Editing a minibinder against a Staphylococcus helix-turn-helix protein

The starting design is a 93-residue minibinder that rests two helices, and the loop between them, against a helix-turn-helix domain protein from Staphylococcus.

Target: MTVLINSSTLKKAMFLKGFNLSDLAIKTEVSPTYLSQIVNGKKVPSPKLAKKIANALDVEIEEIFEFEVKEA

Starting design: SSRAERILRAAIDRAQRKVDSPAFRRLGAVNRADLRRRLARLRALLDAKGVPDLDEVEEIMGAFMPAPPKDPSALEEIEDIVYDAARAAIDLQ

A model of the two together, with the target as the first chain:
């Protein structure tokens, strides 16, 4: 299972919550540098971190992350 | 060792060489020492159990820096080397 990120949806959720990158970093306990790469779609978060991000933003995990099932 | 393990080990070695290079002195001694510790932790995980889970990579590489750099580009380069190799290695498994 692969987690895919929609960076525009993630940025929208941050805007609606009033969180900048530093605010989200504090809530999720991940450095702003690493988190920036996730927010910009350059890195895929683990399921654990994806849940922390969704909880911090008061959204469902499926609103900002997609799960891809790889076909054999 | 597996191809996945070899890919990640090669990336850790390359990242180590960059952290030790003269160009990376601009990160400062504290940040360079911290990066060395992170790479050593990843190498130890790889030696002990093989390719780590993504959450283990995030716990190590995503930690707060002791002296946040003014220009994060050097830090991002190390993070990218490790992340790209770790994703490739995990996907092979």

On the binder's fourth helix, Glu58 lies against target Tyr34 and hydrogen-bonds to target Ser46. In the loop, Gly62 makes a backbone-to-backbone hydrogen bond with target Ser31, and Phe64 covers the neighboring surface. The fifth helix meets target Thr33, Tyr34, Lys43 and Val44. Every structure and binding outcome here comes from computation, with no experiment behind it. Each trial edits the template, meaning the best design so far.

What do F64P and E76K do to the starting design?

Prediction: The pair is expected to enhance affinity and is carried forward. Proline keeps only target Glu29 and Val30 from phenylalanine's broader footprint, but it may stiffen the loop. Binder Lys76 just grazes target Thr33 and Gln37. Elsewhere, binder Glu58 and Glu79 gain hydrogen bonds to target Tyr34 and Ser31, respectively. Neither edit can be credited alone.

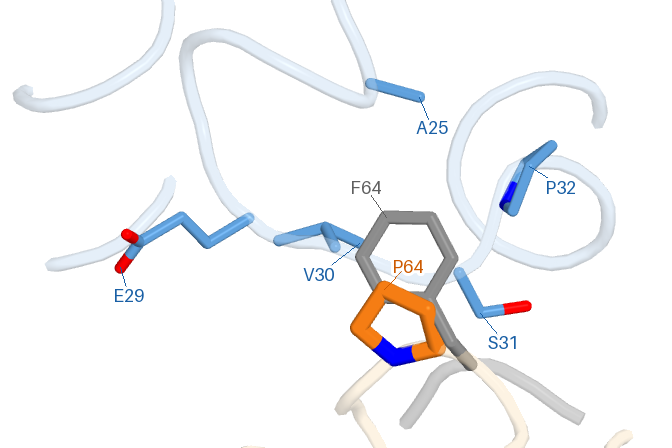
F64P beside target Glu29 and Val30, with the old side chain gray, the new one orange and target residues blue. In every panel, a dashed line is a polar contact in that particular model; the description keeps to bonds found in a majority of the models.

How does the template respond to E58L, G62L and K76H?

Prediction: It scores far below its unedited form, and no reliable complex emerges. Leucine cannot make binder Glu58's side-chain hydrogen bonds to target Tyr34 and Ser46, a plausible cost, though the other edits may contribute.

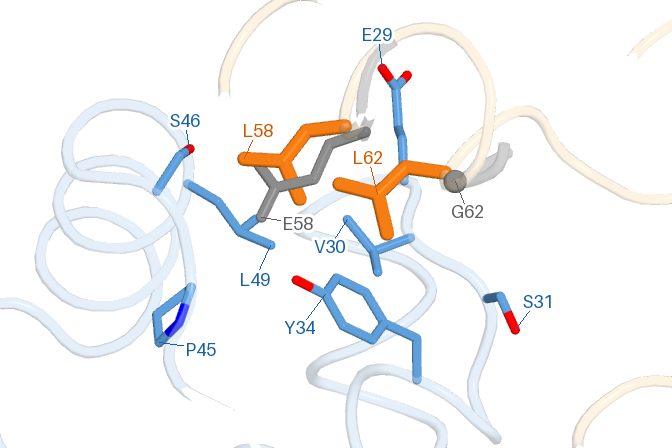
E58L and G62L laid onto the template's pose, near target Ser31, Tyr34 and Ser46.

What about A63R on its own?

Prediction: Predicted binding is greatly reduced. The loop alanine only brushes target Glu29 and Ser31, yet with arginine the binder's placement becomes uncertain. Such light contacts do not explain the drop.

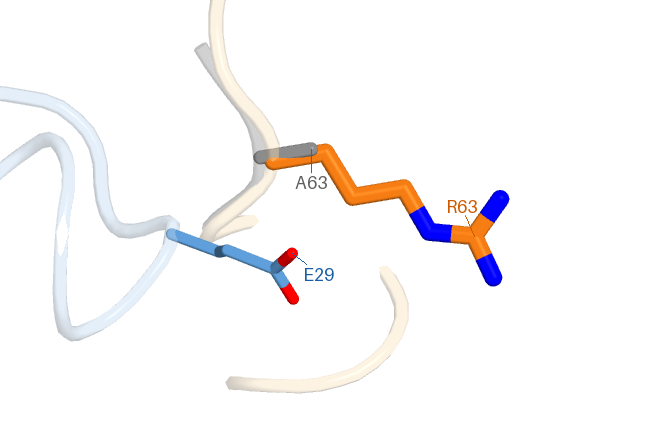
A63R laid onto the template's pose, beside target Glu29.

Where do L75D and D80E, both in the fifth helix, leave the design?

Prediction: It ranks far lower. Aspartate gives up leucine's faint contact with target Ser31 and Thr33. Binder Asp80 has a hydrogen bond to target Gln37 and a salt bridge to target Lys43, whereas glutamate merely skims both. The charge is the same, so reach may matter here.

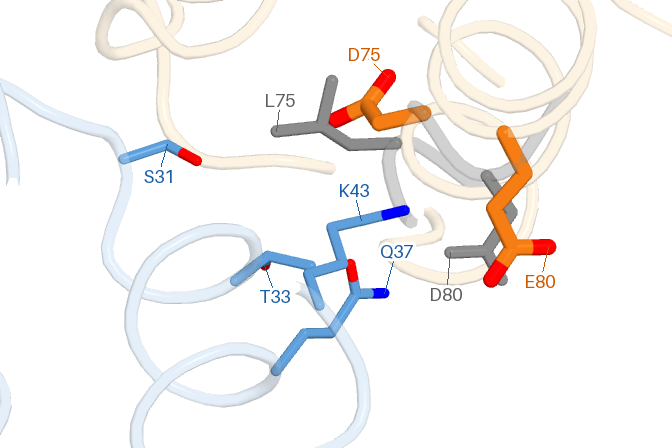
D80E and L75D with target Ser31, Thr33, Gln37 and Lys43.

What happens with R37A, G62F and E79Q?

Prediction: Predicted binding is improved, and all three edits join the template. Binder Phe62 keeps the backbone bond to target Ser31 and adds contact with target Tyr34, a natural partner for an aromatic ring. Binder Gln79 still hydrogen-bonds to target Ser31 and leans against Thr33. Binder position 37 has no lasting target contact before or after. The ring contact could explain the gain, but this trial does not isolate it.

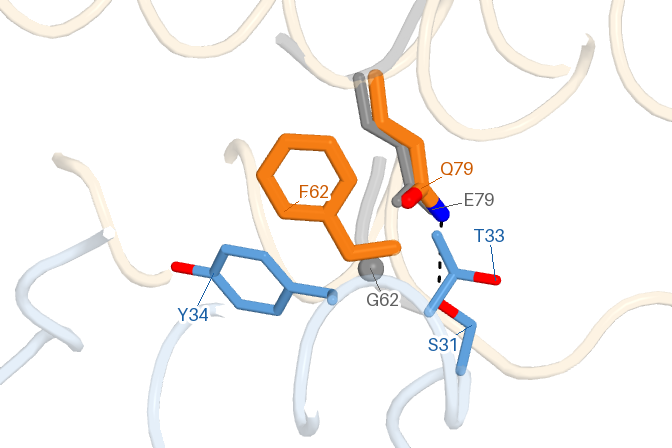
E79Q and G62F with target Ser31, Thr33 and Tyr34.

How do E59D, F62Q and Y83W fare?

Prediction: They are expected to reduce affinity sharply, leaving no dependable pose. In the template, Glu59 forms a salt bridge with target Lys48, while Phe62 and Tyr83 both touch target Tyr34. A shorter acid, a missing ring and a bulkier ring could each disturb that arrangement.

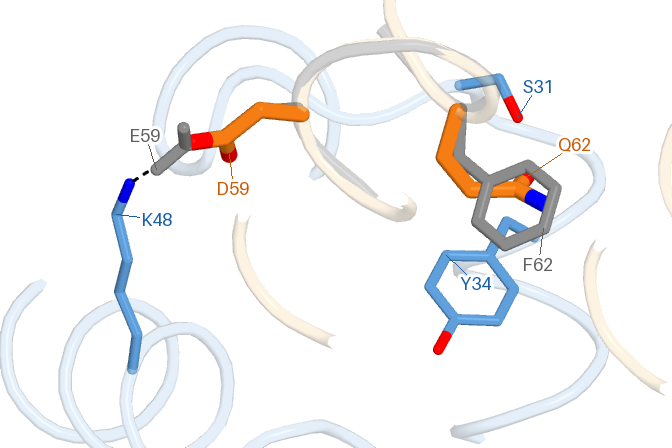
F62Q and E59D with target Ser31, Tyr34 and Lys48.

What comes of pairing E58L with Y83V?

Prediction: The variant ranks far below the template and cannot be placed with confidence. Binder Glu58's hydrogen-bonding group is gone again, and valine is probably too short to replace Tyr83 against target Tyr34, Lys43 and the Val44 backbone.

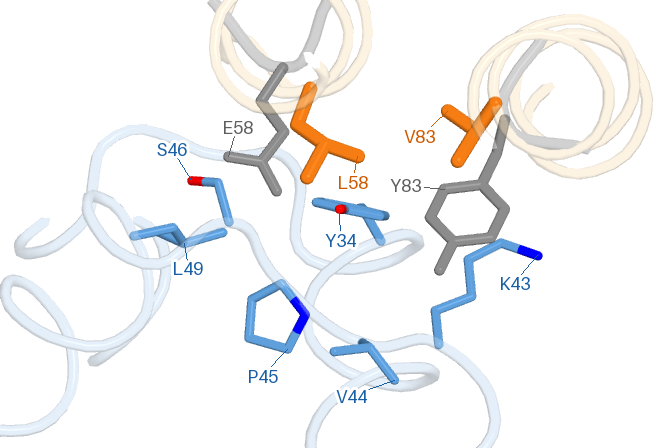
E58L and Y83V laid onto the template's pose, near target Tyr34, Lys43 and Ser46.

What if F62G, P64F and Q79E restore three starting residues?

Prediction: Predicted binding is reduced, so the template stands. Binder Phe64 spreads over more of the target than proline, reaching Ala25, Ile26 and Pro32, and Glu79 keeps the bond to target Ser31. Gly62, however, loses the contact with target Tyr34. The wider footprint at position 64 evidently does not ensure a better result.

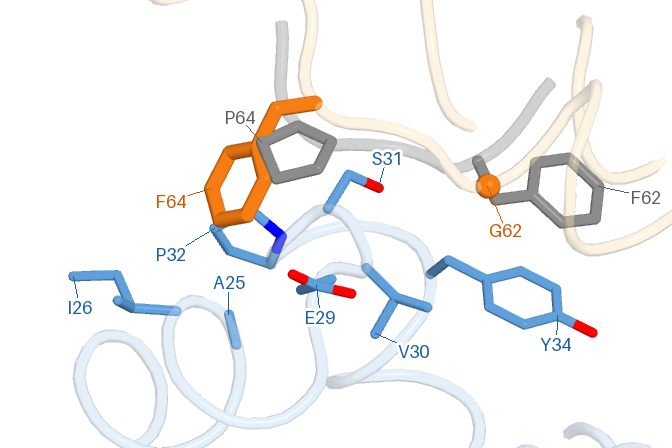
P64F and F62G with target Ala25, Ile26, Pro32 and Tyr34.

How does the single edit F62T compare?

Prediction: It scores far below the template, with no clear docking position. Threonine removes the ring that meets target Tyr34, but glycine lacks one too and still docks. Threonine's branching next to the backbone may strain the loop where it bonds to target Ser31.

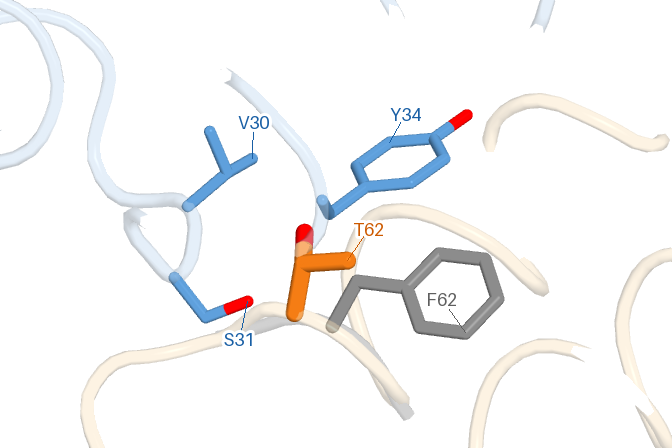
F62T laid onto the template's pose, near target Val30, Ser31 and Tyr34.

And L54N together with F62V?

Prediction: Expected affinity is much reduced, and the binding mode is again unresolved. Valine branches like threonine, which fits the idea of loop strain. However, asparagine also replaces the binder leucine resting on target Ser46, so the cause may be shared.

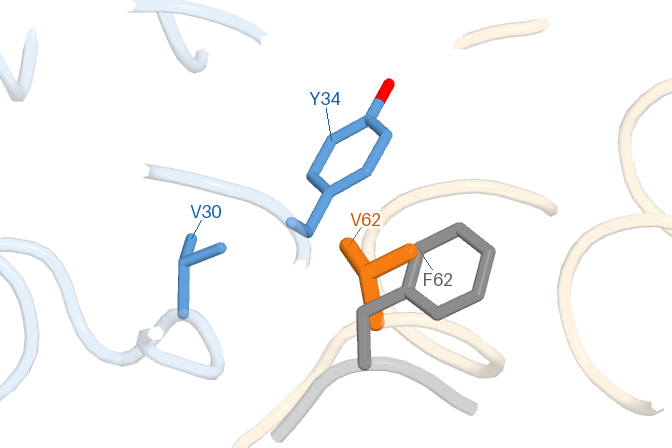
F62V with target Val30 and Tyr34.

What is the effect of E58D, A63K and Q79R?

Prediction: The design ranks far lower. Binder Asp58 retains the hydrogen bonds to target Tyr34 and Ser46 but no longer reaches Leu49. Binder Arg79 keeps the bond to target Ser31 while losing contact with Thr33, and Lys63 only grazes target Glu29. Binder Glu59's salt bridge to target Lys48 also disappears. Preserving those hydrogen bonds seems insufficient without the surrounding fit.

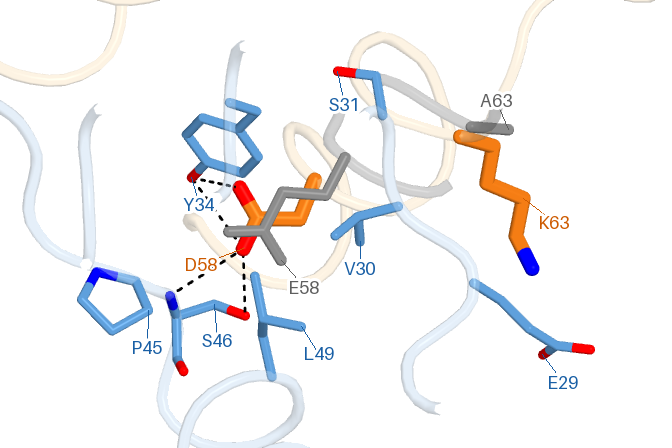
E58D and A63K with target Glu29, Tyr34, Ser46 and Leu49.

Where do P64H, Q79L and Y83Q land?

Prediction: They score far below the template and yield no trustworthy pose. The binder loses its rigid proline beside target Val30, the amide that bonds to target Ser31 and the ring against target Tyr34 and Lys43. Any of these could matter.

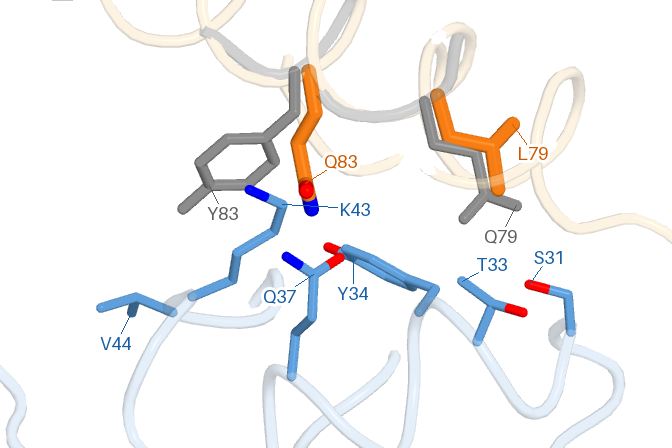
Q79L and Y83Q laid onto the template's pose, near target Ser31, Tyr34 and Lys43.

What does A63R do on the current template?

Prediction: This time it ranks higher and is kept. Like alanine, arginine makes only glancing contact with target Glu29, Val30 and Ser31, and binder Glu59 loses its salt bridge to target Lys48, so the contacts do not explain the gain. Loose attraction to Glu29 is possible, but the earlier drop shows that the effect depends on the background, which now includes R37A, G62F and E79Q.

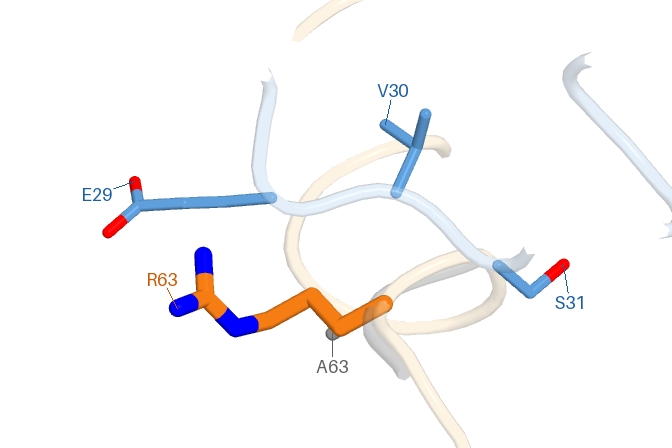
A63R with target Glu29, Val30 and Ser31.

How does the loop take F62A and R63L?

Prediction: The pair is expected to reduce affinity. Binder Ala62 preserves the backbone bond to target Ser31 and touches Val30 and Tyr34, though it offers less surface than a ring. Binder Leu63 stays at the margin, without arginine's charge. Either change could account for the decline.

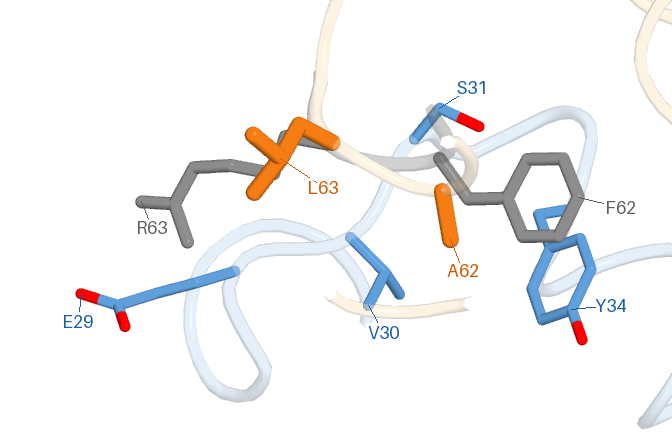
F62A and R63L with target Glu29, Val30, Ser31 and Tyr34.

What follows from Q79F alone?

Prediction: Predicted binding is strongly reduced, with no settled placement. Binder Gln79 hydrogen-bonds to target Ser31 and the Tyr34 backbone while touching Thr33. Phenylalanine cannot supply those bonds and may crowd this polar spot.

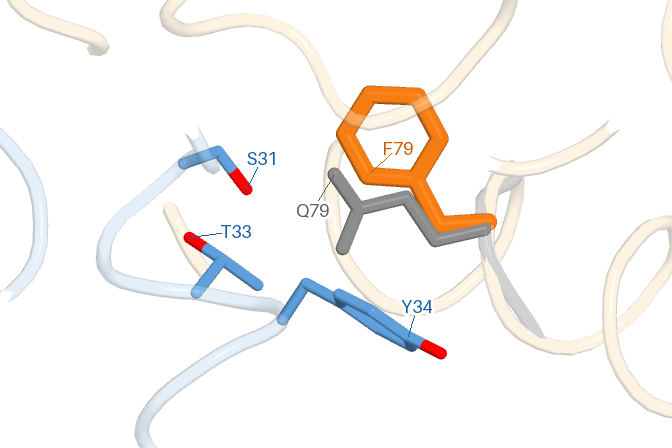
Q79F laid onto the template's pose, near target Ser31, Thr33 and Tyr34.

What do L54V, D55L and E58D do in the fourth helix?

Prediction: The variant ranks far lower, and its pose is uncertain. The edits shorten both binder side chains that meet target Ser46 and remove an acid beside target Lys48. Aspartate at 58 still docks in an earlier trial, so the accompanying changes probably contribute.

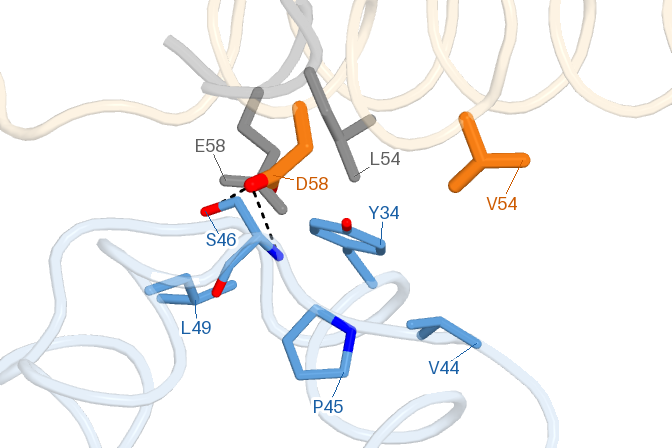
E58D and L54V with target Tyr34, Ser46 and Leu49.

The best design overall carries R37A, G62F, A63R, F64P, E76K and E79Q. It ranks far above the start, with a confidently predicted interface.

Final design: SSRAERILRAAIDRAQRKVDSPAFRRLGAVNRADLRARLARLRALLDAKGVPDLDEVEEIMFRPMPAPPKDPSALKEIQDIVYDAARAAIDLQ

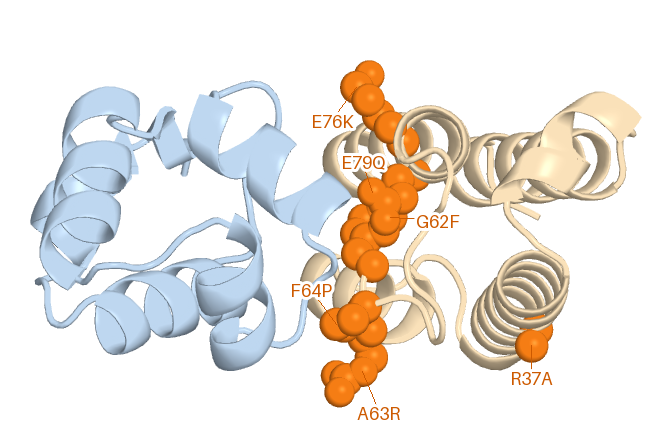
The final complex, with the target pale blue, the binder pale orange and side chains that differ from the start as orange spheres.

The predictions favor a binder that surrounds target Tyr34 and secures hydrogen bonds at Ser31 and Ser46. At binder position 58, that means glutamate, which bonds to target Tyr34 and Ser46 and also reaches Leu49. Phenylalanine at 62 and tyrosine at 83 supply rings against Tyr34, while glutamine at 79 suits the polar patch around target Ser31. Supporting binder-to-target contacts run from Leu54 to Ser46, Asp55 to Lys48, Pro64 to Glu29 and Val30, Lys76 to Thr33 and Gln37, and Asp80 to Lys43. Arginine at binder position 63 helps only in the later background.

The clearest things to avoid in the binder are threonine at 62 and phenylalanine at 79, each tested alone. Combined edits also argue, less directly, against valine, leucine or glutamine at 62, a shorter or nonpolar side chain at 58, a longer acid at 80, and replacing Tyr83.